Scientist: The target is an FtsZ C-terminal domain-containing protein from Arcobacteraceae, possibly just one domain of it: MNENIIVDDADYKTILSKGGRVERFSGSFHNNDSEESVLKPIMNDLKYAKGLLVKFTLSNEDLSLGDIEKFMIKINEITNKDAAIIFGVYYEDLKAGTFKCDILISGLPEN

The starting nanobody, numbered sequentially along its chain, is: EVQLVESGGGLVQAGGSLRLSCVASGIRIEFARMAWYRQPPGNERDWVATIYFGLTDYADSVKGRFTVSRDNAKNTLYLQMNSLEPEDTATYYCWDQARNIWGQGTLVTVSS

Predicted starting complex, target first:
């Protein structure tokens, strides 16, 4: 039995309070996908972010926190050590082995 | 509302051991960048250790003597302190980095 890790309005406010340019990333993936393939589109943004709100939505059939831990570790490795990072974890009736990832990125340099 | 409460401090002789606890509410600590800091009497807060998703890092002054860990079921962060020295005397704080929330602290006094 898996339990949601809920992100609330205060968490969104905390991340958005970092100011700067804001970007959003969304995608659907398999838990066997490599960290690099999942994160490639936002690799540069992760390096410069001051705030991240990372939401995982896992197949409730067969996935657990351990299956996505490698992605959380990789995000932590790439992201500036002083950045605020908040994770949320939810479960839905998705195809086995799949998860969704939605990331709010804040504090990016302006153009 | 996030709250952090430290406990386990006290008076201990040099060479001794203590285990500090930080009980969290309002967050799940397994997904937070958490840290221990300490403030020696009359000094600023110094970083001690960080834990995030099984990754740990330690200040050079405590490496090999202190271990940070957590119990996810109890939502509790621990600092195991071994081979204590008088220089370890300080108020110890846990910290939620993302939300910039500190506990009230727990005093550790190491006597010679």
């Amino acid at each position: 039995m898996n339990e949601n890790i809920i992100v609330d309005d205060a968490d969104y406010k905390t991340i958005l309070s970092k100011g700067g340019r804001v970007e959003r990333f969304s995608g659907s993936f398999h838990n066997n996908d490599s960290e690099e393939s999942v994160l490639k589109p936002i690799m540069n943004d992760l390096k410069y972010a001051k705030g991240l709100l990372v939401k995982f939505t896992l197949s409730n059939e067969d996935l657990s926190l351990g299956d996505i831990e490698k992605f959380m570790i990789k995000i932590n490795e790439i992201t500036n050590k002083d950045a605020a990072i908040i994770f949320g974890v939810y479960y839905e009736d998705l195809k086995a082995g799949t998860f969704k990832c939605d990331i709010l990125i804040s504090g990016l340099p302006e153009n | 509302e996030v709250q952090l409460v430290e406990s386990g401090g006290g008076l201990v002789q040099a060479g001794g051991s203590l285990r500090l606890s930080c009980v969290a509410s309002g967050i799940r600590i397994e997904f937070a960048r958490m840290a221990w800091y300490r403030q020696p009497p009359g000094n600023e807060r110094d970083w001690v250790a960080t834990i995030y998703f099984g990754l740990t890092d330690y200040a050079d002054s405590v490496k090999g003597r202190f271990t940070v860990s957590r119990d996810n079921a109890k939502n509790t962060l621990y600092l195991q302190m071994n081979s204590l020295e008088p220089e370890d005397t300080a108020t110890y704080y846990c910290w939620d980095q993302a939300r910039n929330i500190w506990g009230q602290g727990t005093l550790v006094t190491v006597s010679s």

Where does it sit?

Colleague: Across the target's helix carrying L65, E69, M72 and N76, the loop from T79 to A83, and the strand from A84 to F87. The target's N-terminal residues, including E3, I5 and D11, also contribute. All the structures and binding changes here are a computer model's predictions, not measurements.

Scientist: The first mutant changes the nanobody's Y to M at position 52, in CDR2, and R to F at position 99, in CDR3. Y52 packs against the target's N76 and F87, while R99 forms a salt bridge with its D11 and touches I86.

Colleague: Predicted binding is far weaker, with no reliable placement on the target. Phenylalanine cannot make that salt bridge, though either mutation could be responsible.

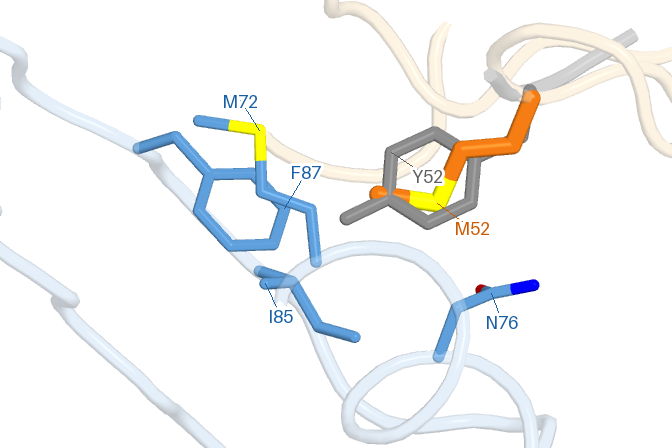
Y to M at position 52 near the target's N76 and F87, with the old side chain gray, the new one orange and target residues blue. Each close-up shows one of several predicted models, with close polar atoms joined by dashes; the text counts only contacts that most of the models share.

Scientist: What about R to K at position 28, in CDR1? The arginine pairs with the target's E3 and rests on I5.

Colleague: That is predicted to be neutral, so the parent sequence stays. Lysine keeps the salt bridge but loses the I5 contact, which suggests that packing adds little.

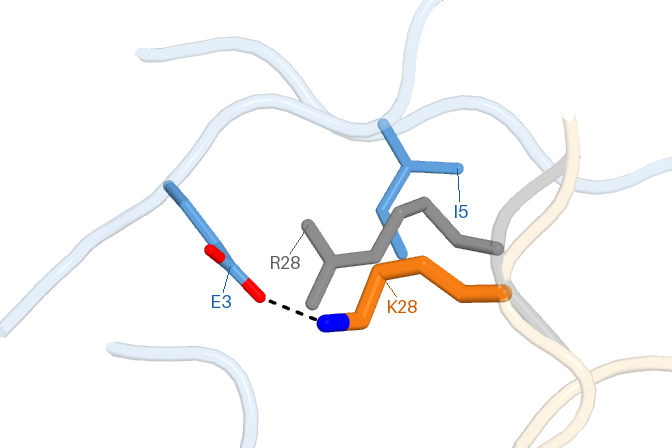
R to K at position 28, with the target's E3 and I5.

Scientist: Next are F to H at position 53 and A to H at position 98. F53 lies against the target's M72 and F87, and A98 against its A84 and I86.

Colleague: This mutant ranks far worse, and its orientation is uncertain. Histidine may be too polar for the first hydrophobic patch, or too bulky beside the strand.

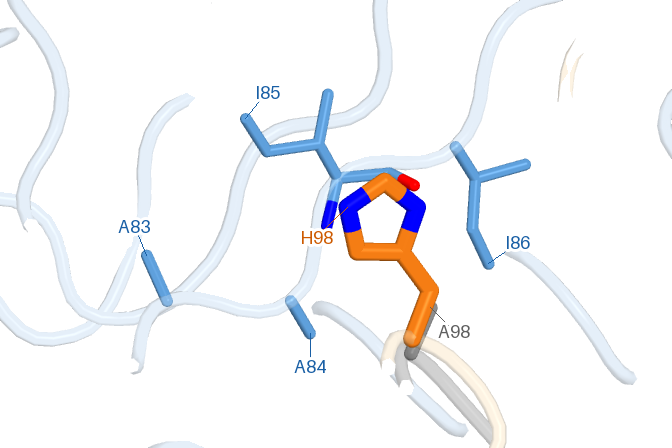
A to H at position 98, overlaid on the parent's pose, with the target's A84, I85 and I86.

Scientist: And F to W at position 31, with R to E at position 99? F31 nestles against the target's I5, L65 and M72, and R99 pairs with its D11.

Colleague: It is expected to be a much weaker binder, with no trustworthy pose. Glutamate could be repelled by D11, and tryptophan might crowd its site.

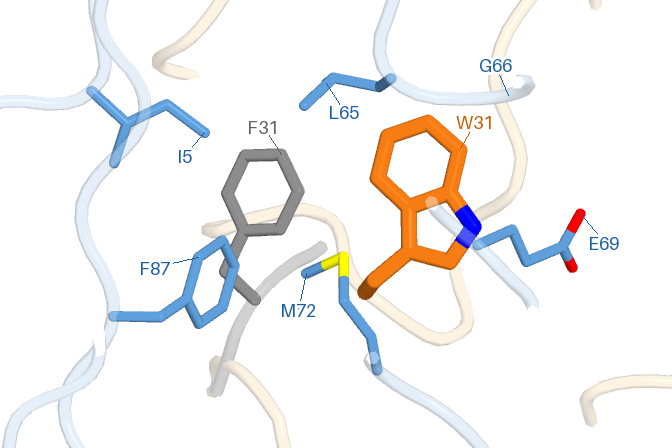
F to W at position 31, with the target's I5, L65 and M72.

Scientist: Take Y to G at position 52 and Q to R at position 97. Y52 touches the target's N76 and F87, and Q97 hydrogen-bonds to its backbone at K81 and A83.

Colleague: The pair is predicted to be strongly deleterious, and no clear binding mode emerges. Arginine may be too long to reproduce glutamine's bonds, but the effects cannot be separated.

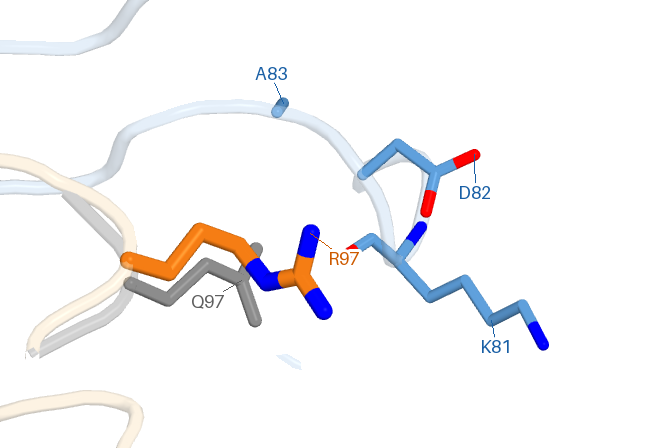
Q to R at position 97, with the target's K81, D82 and A83.

Scientist: In CDR1, consider R to N at position 28 and R to Q at position 33. R28 contacts the target's E3 and I5. R33 hydrogen-bonds to its N76 side chain and the backbone of N76, N80, K81 and A83, and packs on K81 and I85.

Colleague: Predicted binding is weaker. N28 retains only I5, while Q33 bonds to the target's backbone at A83 and I85. Glutamine probably lacks the reach to engage the helix end and loop, though losing the E3 salt bridge may also count.

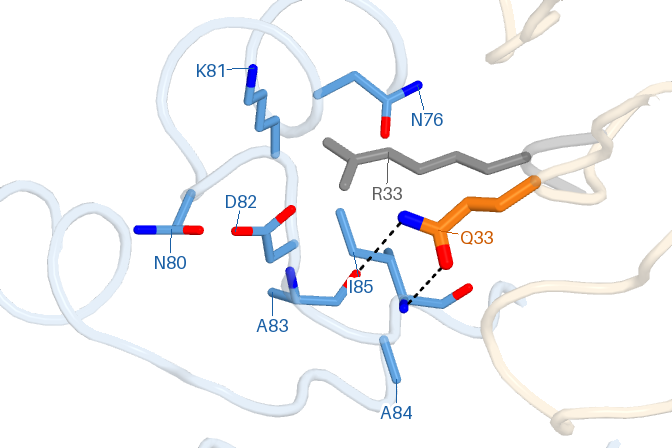
R to Q at position 33, with the target's N76, K81, A83 and I85.

Scientist: How about E to R at position 30 and F to Y at position 31? E30 has no lasting contact, and F31 sits against the target's I5, L65 and M72.

Colleague: This ranks better and becomes the parent sequence. R30 forms a salt bridge with the target's E69, and Y31 hydrogen-bonds to that same residue while keeping its hydrophobic contacts. R33 and Q97 also gain backbone bonds to the target's loop. Both new side chains suit a carboxylate, which likely explains the gain, although their shares are unknown.

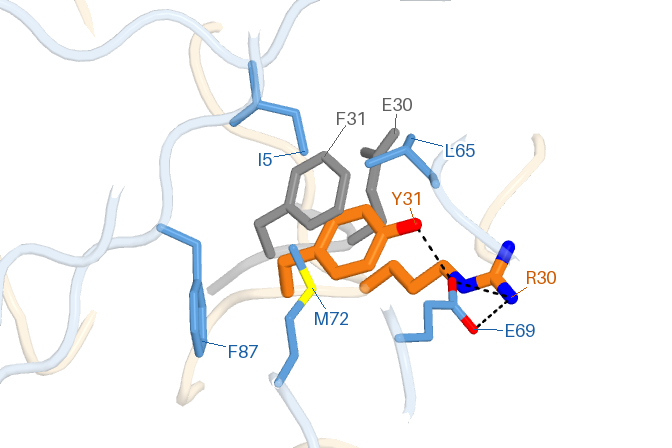
E to R at position 30 and F to Y at position 31, with the target's I5, L65, E69 and M72.

Scientist: Now R to Q at position 30 and Q to E at position 97. R30 pairs with the target's E69, and Q97 bonds to its backbone from K81 to A83.

Colleague: Predicted binding is much weaker. Q30 has no stable contact, E97 only grazes the target's K81, and R33 loses part of its hold on the loop. Unlike glutamine, a charged glutamate cannot donate hydrogen bonds to backbone carbonyls, which may compound the lost salt bridge.

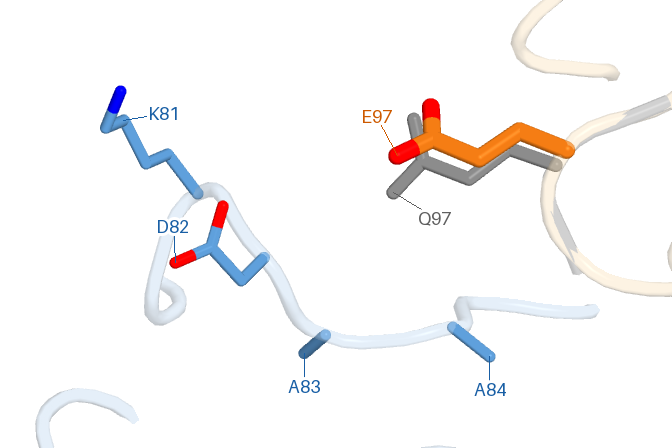
Q to E at position 97, with the target's K81, D82 and A83.

Scientist: What of Y to L at position 31 and A to L at position 98? Y31 engages the target's I5, L65, E69 and M72, and A98 its A84 and I86.

Colleague: The mutant ranks far worse and cannot be placed with confidence. Leucine lacks tyrosine's ring and hydroxyl, and may be too large at position 98.

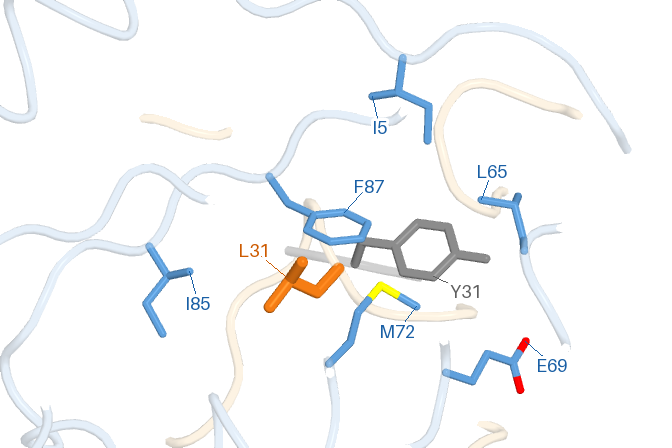
Y to L at position 31, with the target's I5, L65, E69 and M72.

Scientist: Suppose it is Y to F at position 31, where the hydroxyl bonds to the target's E69, and Q to E at position 97, which bonds to its loop backbone.

Colleague: That is expected to be a far weaker binder. F31 keeps its hydrophobic partners but loses E69, E97 disengages, and R33 sheds backbone bonds. Both mutants carrying E97 loosen R33, hinting that these nanobody positions support each other.

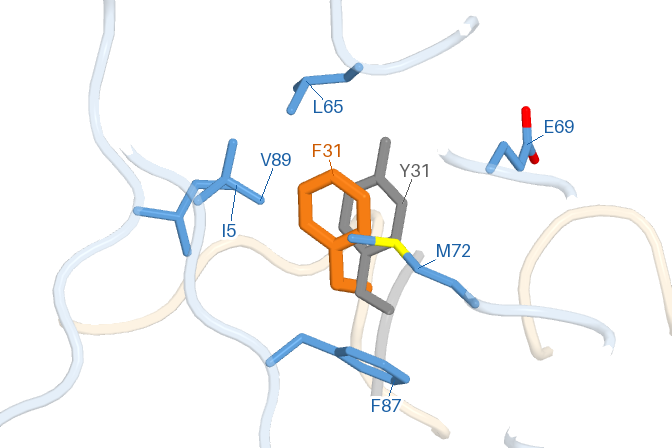
Y to F at position 31, with the target's I5, L65, E69 and M72.

Scientist: On this parent, what happens with Y to G at position 52 and Q to R at position 97? Y52 now packs against the target's N76, and Q97 bonds from K81 to A83.

Colleague: Again it ranks far worse, though this time a pose forms. G52 only brushes the target's N76. R97 makes a salt bridge and a backbone bond with its D82 but loses K81 and A83. That trade may be a poor one, but the missing tyrosine could also matter.

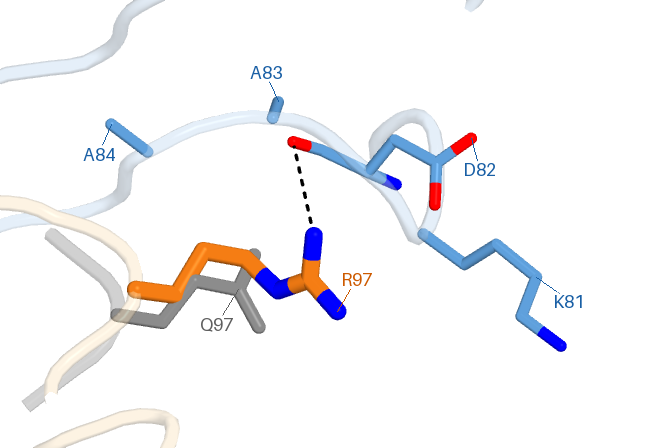
Q to R at position 97, with the target's K81, D82 and A83.

Scientist: In CDR3, take A to G at position 98 and R to S at position 99. Both touch the target's I86, with A98 also on A84 and R99 paired with D11.

Colleague: Together they are predicted to be strongly deleterious, leaving no dependable pose. Every mutant replacing R99 so far behaves this way, which points to the salt bridge, although each carries another mutation.

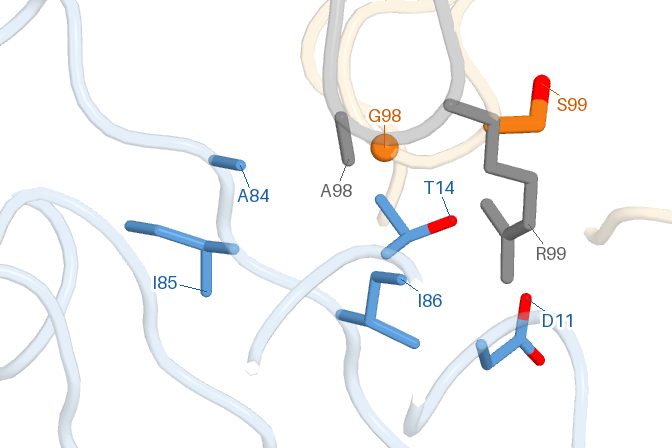
A to G at position 98 and R to S at position 99, overlaid on the parent's pose, with the target's D11, A84 and I86.

Scientist: And G to D at position 54, in CDR2? The glycine makes no consistent contact.

Colleague: Predicted binding is stronger, and D54 joins the parent sequence. It makes no consistent contact either. Nearby, Y52 gains the target's F87, and F53 trades its N76 for E69. CDR2 may settle differently, but the contacts do not clearly explain the gain.

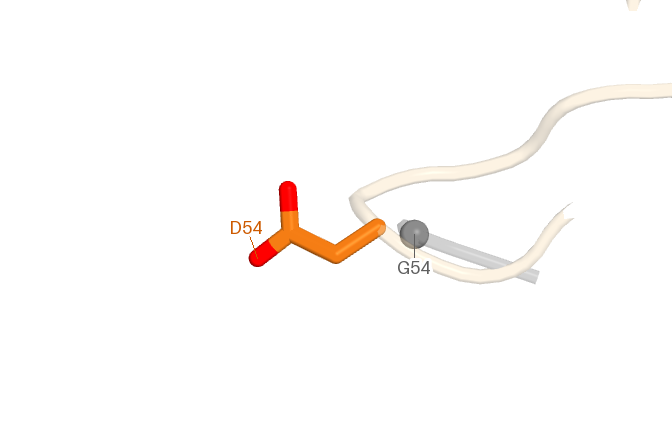
G to D at position 54, with no target residue close enough to be drawn.

Scientist: Next, Y to F at position 31 and R to L at position 33. Y31 bonds to the target's E69, and R33 to its helix end and loop.

Colleague: This ranks far worse, with no credible placement. F31 is compatible with a pose in other designs, so suspicion falls on L33, whose side chain cannot hydrogen-bond.

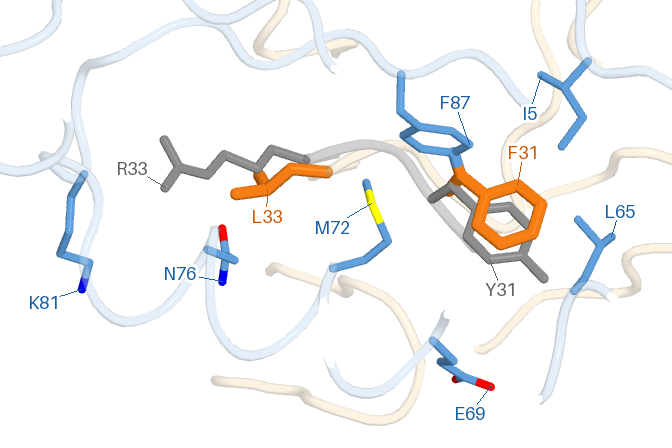
Y to F at position 31 and R to L at position 33, with the target's E69, N76 and K81.

Scientist: What about R to Q at position 30 with Y to F at position 31? Both old residues engage the target's E69.

Colleague: It is expected to be a weaker binder. Q30 has no persistent partner, and F31 packs on the target's I5, L65, M72 and F87. Hydrophobic packing apparently does not make up for releasing E69.

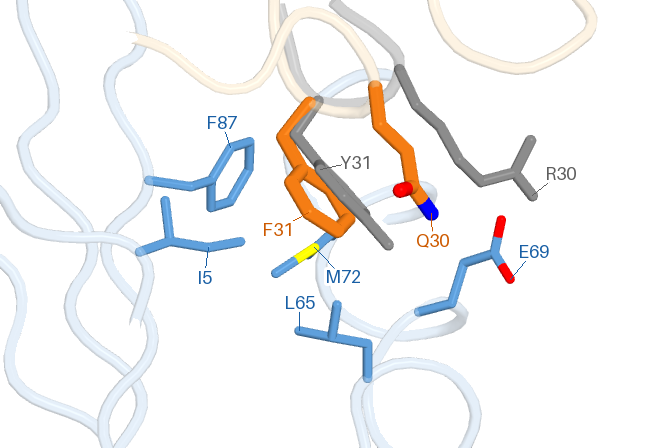
R to Q at position 30 and Y to F at position 31, with the target's L65, E69 and F87.

Scientist: Consider Y to G at position 52 and A to G at position 98. Y52 packs on the target's N76 and F87 and bonds to its M72 backbone, while A98 touches its A84 and I86.

Colleague: The pair is predicted to be beneficial, and both enter the parent sequence. G52 bonds to the target's N76 through its own backbone, and G98 lightly skims the strand. F53 leaves the target's E69 for N76 and F87, and the nanobody's L55 reaches E77. Less bulk may let CDR2 sit closer, though neither glycine is tested alone. Their earlier setbacks may therefore reflect the accompanying mutations or the different parents.

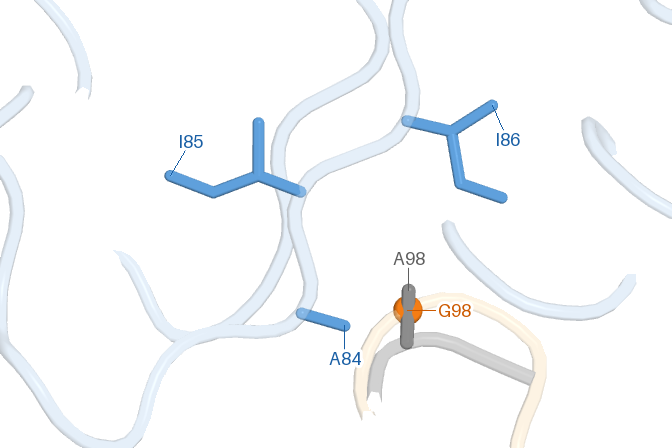
A to G at position 98, with the target's A84, I85 and I86.

Scientist: And F to Y at position 53? The ring lies against the target's M72, I73, N76 and F87.

Colleague: Predicted binding is far weaker, so the parent sequence stands. Y53 hydrogen-bonds to the target's E69 and keeps I73, but loses M72, N76 and F87. The hydroxyl seems to draw the ring out of its largely hydrophobic seat, whereas Y31 reaches E69 without giving up any packing.

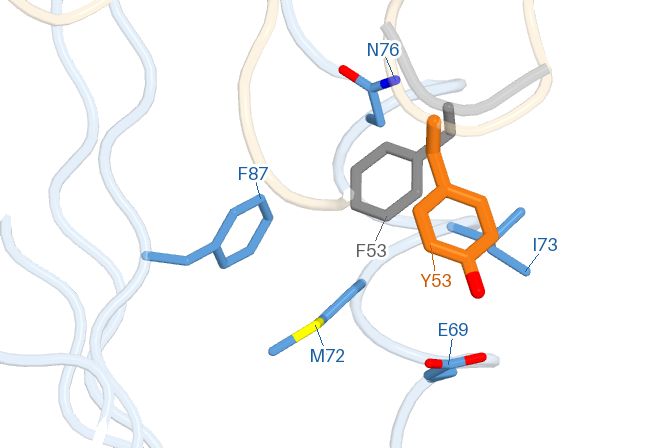
F to Y at position 53, with the target's E69, M72, I73, N76 and F87.

Scientist: Which design is best overall?

Colleague: The one carrying R30, Y31, G52, D54 and G98. It ranks far better than the start, with a confidently predicted interface: EVQLVESGGGLVQAGGSLRLSCVASGIRIRYARMAWYRQPPGNERDWVATIGFDLTDYADSVKGRFTVSRDNAKNTLYLQMNSLEPEDTATYYCWDQGRNIWGQGTLVTVSS

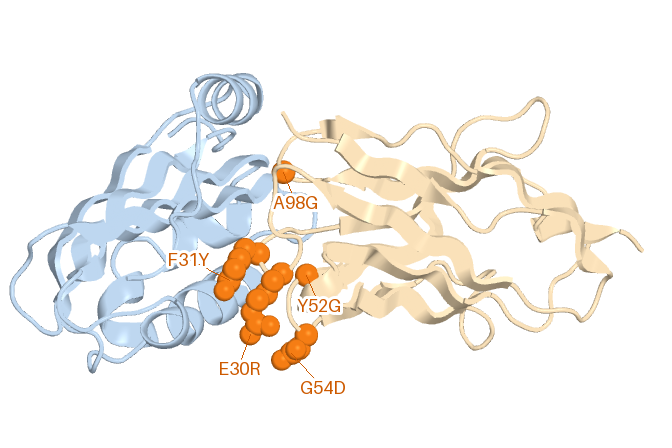
The final complex, with the target pale blue, the nanobody pale orange and side chains that differ from the start as orange spheres.

Scientist: So what does this target want from a binder?

Colleague: The predictions favor positive charges facing its acidic residues: R or K at position 28 for E3, R30 for E69 and R99 for D11. They favor Y31, bonding to the target's E69 while covering I5, L65 and M72, and F53 against its M72, I73 and F87. The target's helix end and loop suit the hydrogen-bond donors R33 and Q97. Glycines at positions 52 and 98 are favored as a pair, and D54 helps for unclear reasons.

The clearest thing to avoid is a hydroxyl on the ring at position 53. On the less certain evidence of paired mutations, the predictions also disfavor replacing R33 or R99, charging position 97, enlarging position 98 and giving up the bonds to the target's E69.